The starting design was a nanobody modelled against the archaeal DNA/RNA-binding protein Alba, and it sat with its CDR3 loop stretched along one of the target's strands.

The target sequence was: MNYVVACLTFFNTGANEICIKARGRSISRAVDTVELLRRAFLKGLGLKQIKIGTEEITQEEGRKSNVSTIEITVAKTESKCNLFGNF

The nanobody began as: QVQLQESGGGLVQAGDSLRLSCTTSGSLLRYTSVGWFRQAPGEEREFGASITSGGSTDYADSVKGRFTISRDNAKNTVYLQMNSLKAEDTAVYYCAAPRDLGGNPDLTVRYWGQGTQVTVSS

Residues are numbered sequentially along each chain, not by an antibody scheme. All the structures were predicted, and every effect came from comparing computed interfaces, with nothing measured.

The binder's Asp106, Thr108 and Arg110 paired backbone to backbone with the target strand running from Asn16 to Lys21, and Arg110 added a salt bridge to the target's Glu17. The side chains of the binder's Pro105, Leu107 and Val109 rested on a largely hydrophobic surface formed by that strand and the neighboring helices. At the edges, the binder's Leu101 met the target's Phe10, Tyr111 covered the target's Gly14 and Ala15, and several other binder residues gathered around Phe84 and Phe87 in the target's tail.

The first variant, Pro105Ile in CDR3, was disfavored by the calculation. Proline had nestled among the target's Tyr3, Ile20, Ala22, Arg29 and Ala30, with its backbone hydrogen-bonded to Tyr3. With isoleucine there, the binder could not be placed reliably. Losing the proline ring frees the backbone, which may have mattered in this version of the loop.

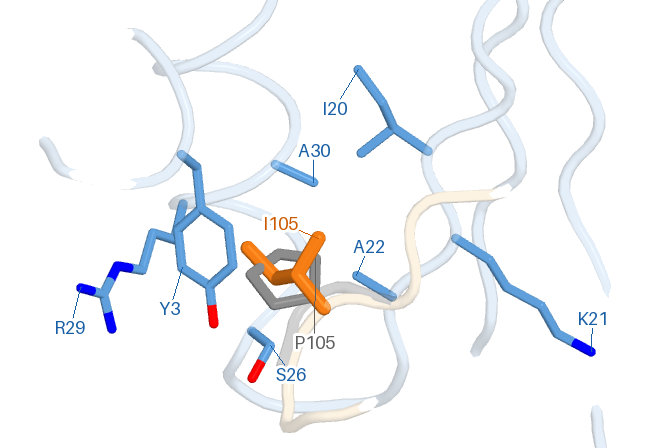
Pro105Ile is shown near the target's Tyr3, Ile20, Arg29 and Ala30, with the old side chain gray, the new one orange and target residues blue. Each close-up shows one of several predicted models, with close polar atoms joined by dashes; only those that persist from model to model count as bonds in the text.

Next came Asn104Ser, Asp106Arg and Val109Gly, and the calculation disfavored the set. The model gave no dependable placement. Asn104 had hydrogen-bonded to the target's Tyr3 and Ser26, Asp106 had paired with its Lys21, and Val109 had lain against its Phe10, Ala15 and Ile18. Glycine removes that hydrophobic side chain, and arginine brings positive charge near a lysine, so there was more than one plausible cause.

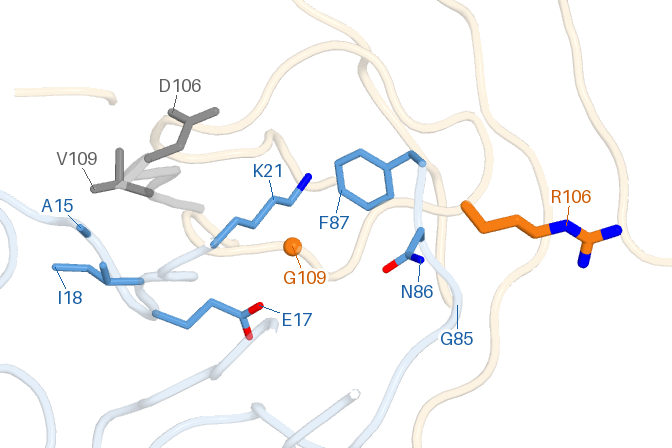
Val109Gly and Asp106Arg are laid onto the earlier pose, near the target's Ala15, Ile18 and Lys21.

Ala96Leu, Gly103Gln and Leu107Ile together were also disfavored, leaving the starting design in the lead. Ala96 had touched the target's Phe87, Gly103 had only grazed its Tyr3, and Leu107 had fitted against its Tyr3, Cys7 and Ile20. Added bulk or altered branching could have disturbed the fit, but the predicted complex was too uncertain to say.

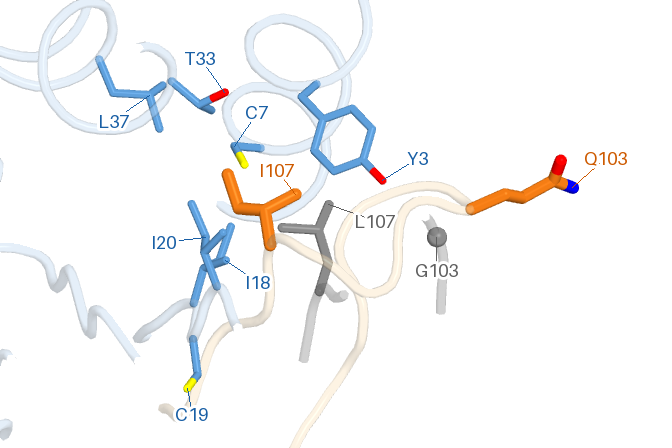
Leu107Ile and Gly103Gln are overlaid on the earlier pose, beside the target's Tyr3, Cys7 and Ile20.

The combination of Asn104Asp, Pro105Ile and Val109Ile was strongly favored by the calculation, and all three substitutions were carried forward. Asp104 kept the backbone hydrogen bond to the target's Tyr3 and exchanged the bond to Ser26 for a salt bridge with the target's Arg29. Ile105 retained proline's contacts with Tyr3, Arg29 and Ala30, though not Ile20 or Ala22. Ile109 offered a larger side chain to the same patch valine had covered. Meanwhile the binder's Leu107 traded the target's Tyr3 for Ile18, and Ala96 left the target's Phe87.

Charge pairing and fuller packing are reasonable explanations, though no single substitution can take the credit. Notice that Pro105Ile had been disfavored alone, so either its effect depended on its companions or they outweighed it.

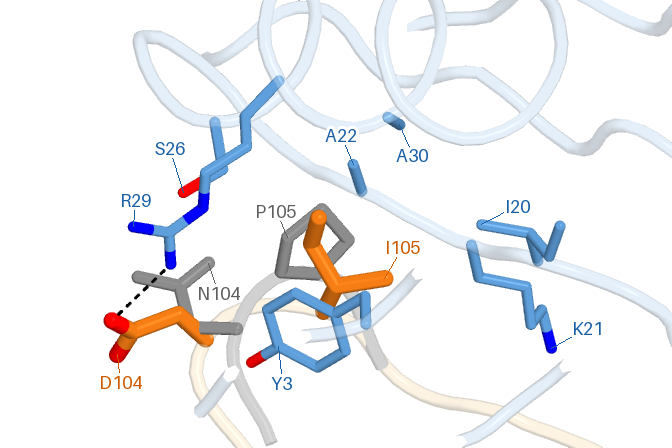
Pro105Ile and Asn104Asp appear with the target's Tyr3, Ser26, Arg29 and Ala30.

On that new background, Gly103Asn, Ile109Lys and Tyr111Leu were heavily disfavored. No convincing arrangement emerged. Lysine put a charge where isoleucine had met the target's nonpolar Phe10, Ala15 and Ile18, which was probably costly. The variant also removed the ring lying over the target's Gly14 and Ala15 and replaced a glycine at the fringe of the interface.

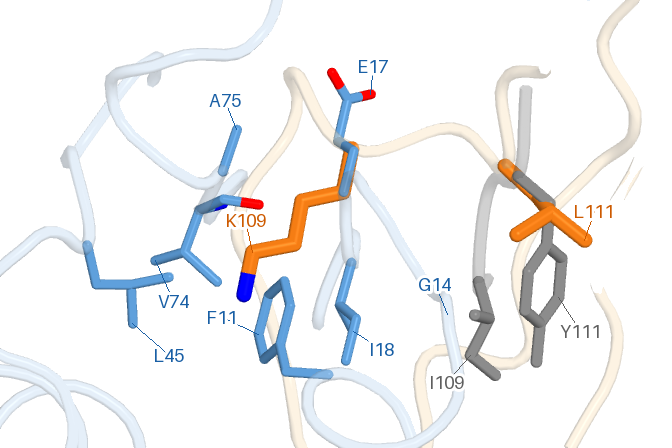
Ile109Lys and Tyr111Leu are placed on the earlier pose, near the target's Gly14, Glu17 and Ile18.

The calculation came down firmly against Gly103Asn, Arg110Gly and Tyr111Phe as well, and the binder's position became uncertain. Arg110 had paired with the backbone of the target's Asn16 and Glu17, formed the salt bridge with Glu17 and touched Phe84. Glycine cannot make that bridge and tends to destabilize strands. Phenylalanine preserved the ring at 111, but it could not be judged separately.

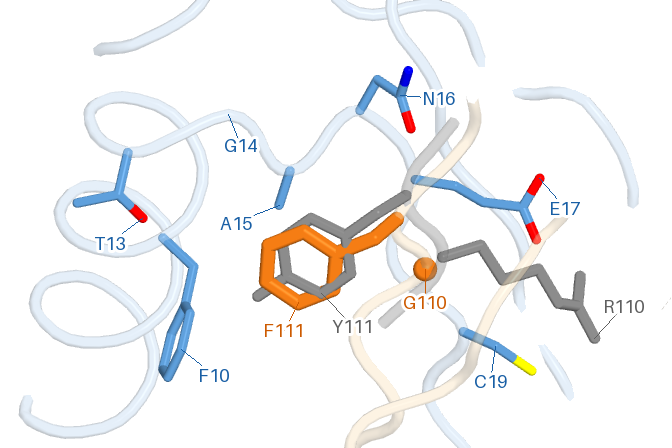
Arg110Gly and Tyr111Phe are drawn with the target's Gly14, Ala15, Asn16 and Glu17.

Ser33Phe in CDR1, combined with Arg99Glu and Ile109Thr in CDR3, was strongly disfavored. Ser33 had sat against the target's Phe87, while Arg99 had merely brushed its Phe10. Threonine keeps isoleucine's branching but brings a hydroxyl to a hydrophobic patch, and phenylalanine needs far more room than serine. Either might explain why the model found no trustworthy fit.

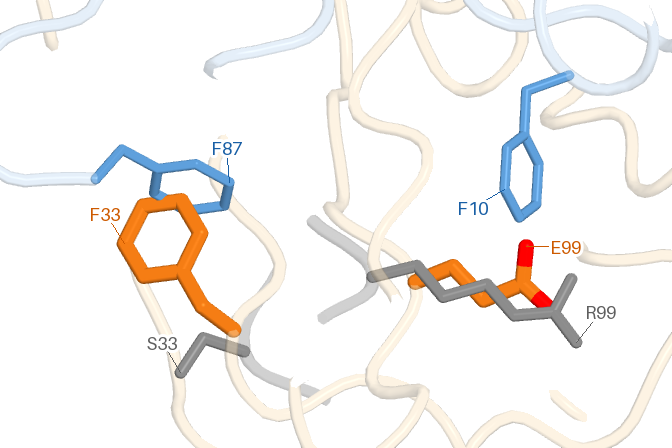
Ser33Phe and Arg99Glu are superimposed on the earlier pose, with the target's Phe10 and Phe87.

A single substitution at the end of CDR1, Gly35Ser, was sharply disfavored. The glycine had made only glancing contact with the target's Phe87, yet with serine the complex was no longer well defined. The contacts do not explain so large an effect, although even a small side chain might crowd the nanobody's own structure here.

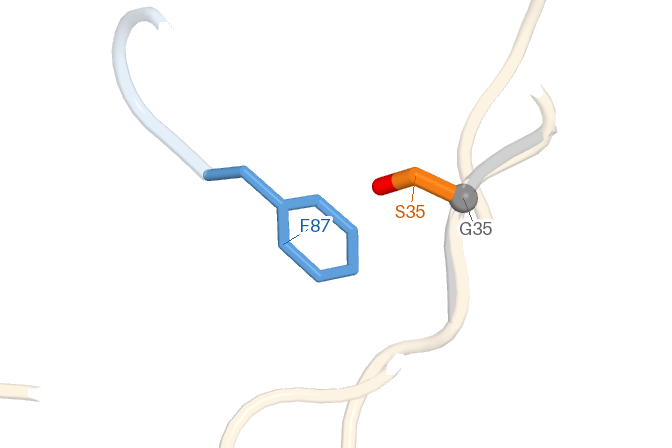
Gly35Ser is laid onto the earlier pose, next to the target's Phe87.

With Ile105Met, Ile109Met and Tyr111Leu, the variant was again strongly disfavored. The isoleucines had anchored the loop on the target's Tyr3, Arg29 and Ala30 and on its Phe10, Ala15 and Ile18. All the replacements were hydrophobic, but no reliable complex was predicted. Perhaps flexible methionine held the loop less well than branched isoleucine, or perhaps the loss of the tyrosine ring dominated.

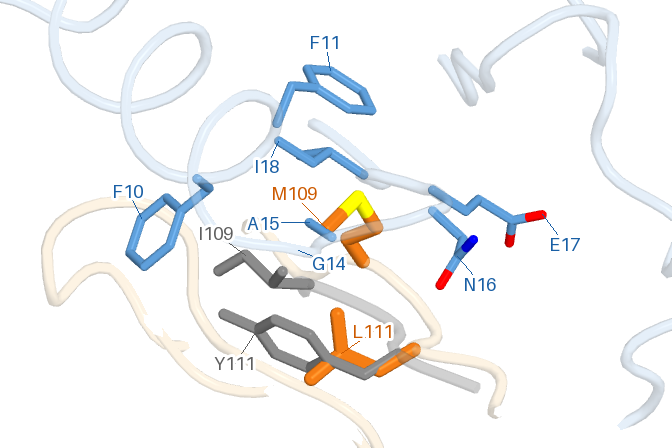
Ile109Met and Tyr111Leu are overlaid on the earlier pose, by the target's Phe10, Gly14, Ala15 and Ile18.

Asp106Tyr, on its own, was disfavored. The backbone pairing with the target's Lys21 survived, and the new ring even leaned against that lysine. So an added contact did not make a better design. One possible reason is that aspartate's negative charge suited the lysine's surroundings, although no salt bridge had been seen between them.

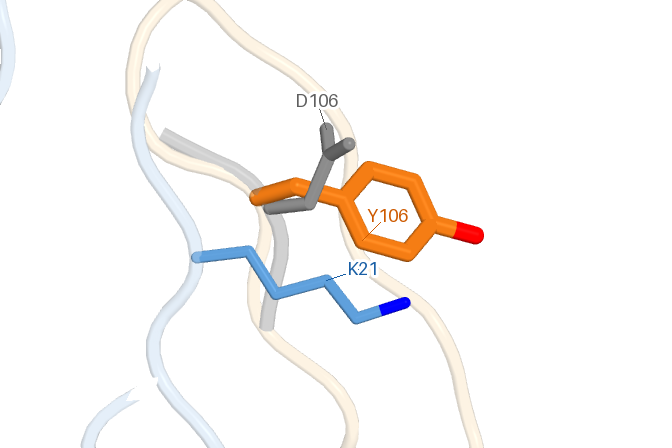
Asp106Tyr is shown beside the target's Lys21.

Leu107Ile was then tried alone, and the calculation strongly disfavored it. Leucine had been seated against the target's Cys7, Ile18 and Ile20, whereas the isoleucine variant had no dependable seat on the target. These side chains have the same atoms, but isoleucine branches closer to the backbone, which suggests that this site was selective for shape.

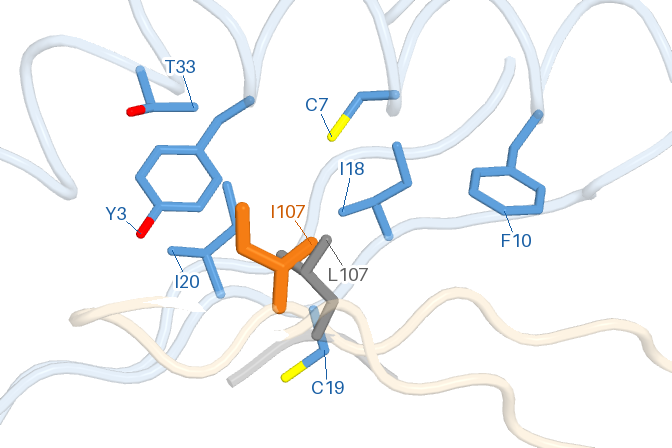
Leu107Ile is drawn with the target's Cys7, Phe10, Ile18 and Ile20.

Ser33Tyr, Leu101Ser and Leu107Val were disfavored by a wide margin, with the placement unresolved. Valine is shorter than leucine and branches early, so the result was consistent with a shape requirement at 107. However, the variant also removed the leucine resting on the target's Phe10 and put a large ring where serine had met its Phe87.

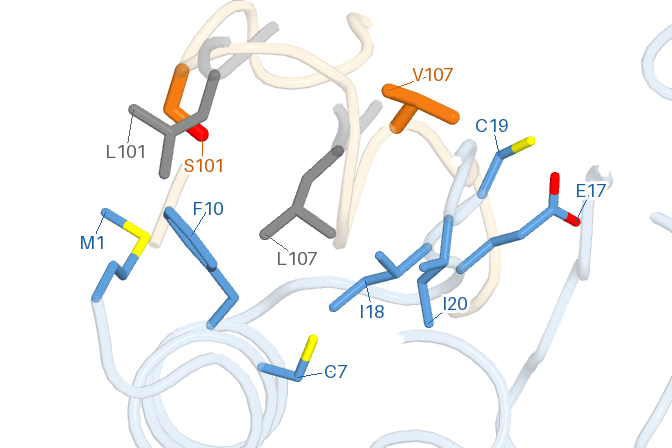
Leu107Val and Leu101Ser are set on the earlier pose, near the target's Cys7, Phe10, Ile18 and Ile20.

The calculation also strongly disfavored Ser50Thr in CDR2 together with Arg99Lys and Tyr111Ser. Ser50 had touched the target's Phe87, and Arg99 had been marginal at its Phe10. Those two replacements were conservative, whereas serine at 111 stripped away the ring covering the target's Gly14 and Ala15. That makes it the natural suspect, but it was not isolated, and the modelled arrangement was unreliable.

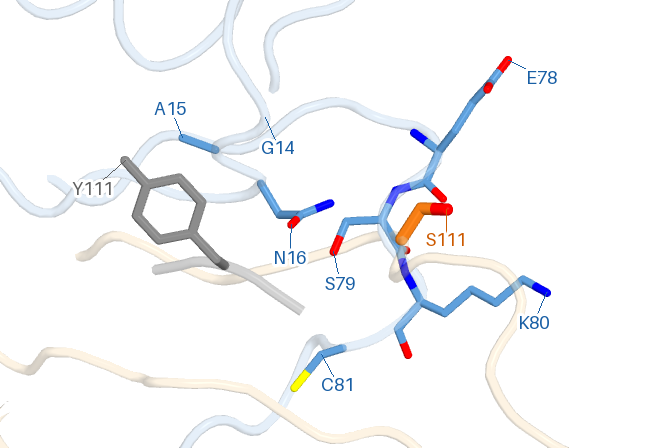
Tyr111Ser is superimposed on the earlier pose, near the target's Gly14, Ala15 and Asn16.

Leu29Ser in CDR1 was favored, and this variant became the best design so far. Neither side chain had any lasting contact with the target. The change appeared at the binder's N-terminus, where a backbone bond from Val2 to the target's Thr13 gave way to a hydrogen bond from Gln3 to that residue's backbone. The benefit was presumably indirect.

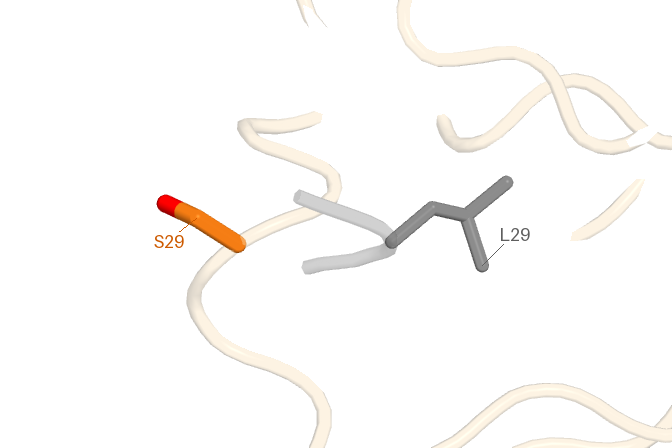
Leu29Ser is shown with the old binder laid onto the new pose and no target residue close enough to draw.

Building on that, Tyr31Phe in CDR1 with Pro98Glu and Gly102Glu in CDR3 was favored too, and the set was kept. By this stage none of these positions touched the target consistently, before or after substitution. The binder's Val2 regained its backbone bond with the target's Thr13, and Gln3 let go. Loop conformation or added negative charge may have helped, but the contacts leave the reason open.

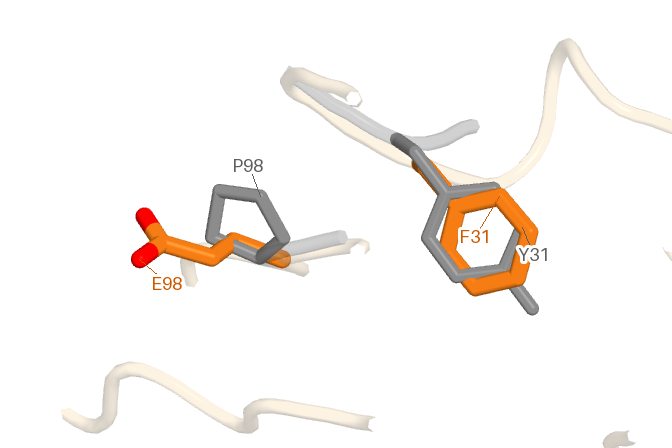
Pro98Glu and Tyr31Phe are shown with no target residue near enough to draw.

Asp106Thr, Arg110Ala and Tyr111Val were strongly disfavored by the calculation. The backbone pairing at 106 and 110 persisted, but Ala110 could not form the salt bridge to the target's Glu17, and Val111 reached Ala15 without covering Gly14. The binder shifted, gaining contacts with the target's Leu83 and Phe84 while Ile105 lost the target's Arg29. Strand pairing and extra contact with the tail apparently could not make up for those losses.

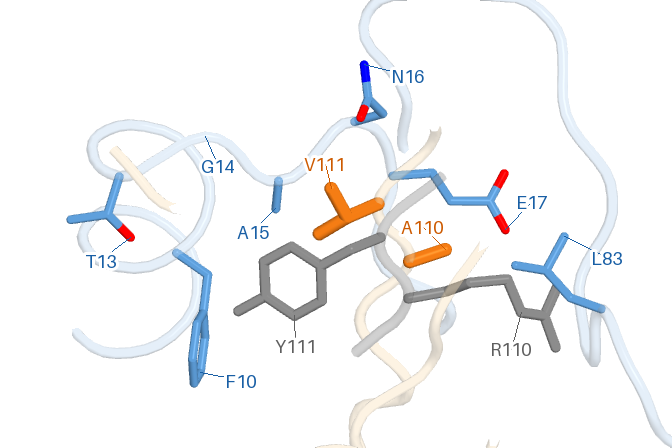
Arg110Ala and Tyr111Val appear with the target's Gly14, Ala15, Glu17 and Leu83.

The best design overall therefore carried Leu29Ser, Tyr31Phe, Pro98Glu, Gly102Glu, Asn104Asp, Pro105Ile and Val109Ile. The calculation favored it greatly over the start and predicted its interface with confidence.

Its sequence was: QVQLQESGGGLVQAGDSLRLSCTTSGSLSRFTSVGWFRQAPGEEREFGASITSGGSTDYADSVKGRFTISRDNAKNTVYLQMNSLKAEDTAVYYCAAERDLEGDIDLTIRYWGQGTQVTVSS

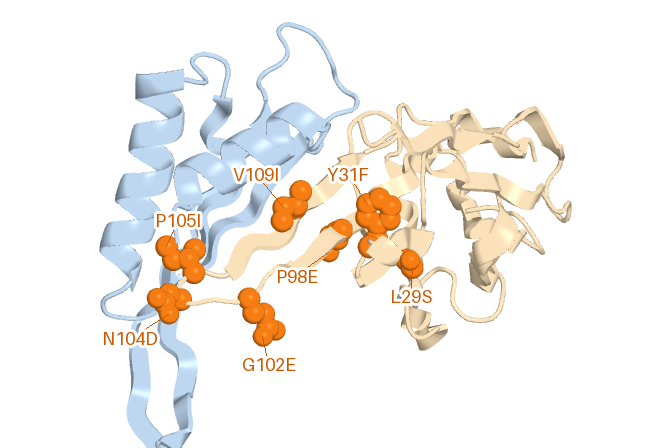
The whole final complex is shown with the target pale blue, the binder pale orange and the side chains that differ from the start as orange spheres.

So what did this target want? The predictions favored a CDR3 that paired with the target's Asn16 to Lys21 strand through binder positions 106, 108 and 110, with well-shaped hydrophobic side chains alongside. That meant isoleucine at 105 against the target's Tyr3, Arg29 and Ala30, leucine at 107 against its Cys7, Ile18 and Ile20, and isoleucine at 109 against its Phe10 and Ile18. The isoleucines were favored as a set with Asp104, whose backbone bond to Tyr3 lasted into the final model although its salt bridge did not.

Around that core, the favored design kept Asp106, Arg110 facing the target's Glu17, Tyr111 over its Gly14 and Ala15, Leu101 on its Phe10 and Trp112 against its Asn16. Contacts with the target's tail were absent from the final interface, and some gains came from positions that made no steady contact at all.

The clearest things to avoid, each disfavored alone, were isoleucine at 107, serine at 35 and tyrosine at 106. With less certainty, because they came in combinations, the predictions also argued against glycine or polar residues at 109, losing the arginine at 110, non-aromatic side chains at 111 and large rings at 33.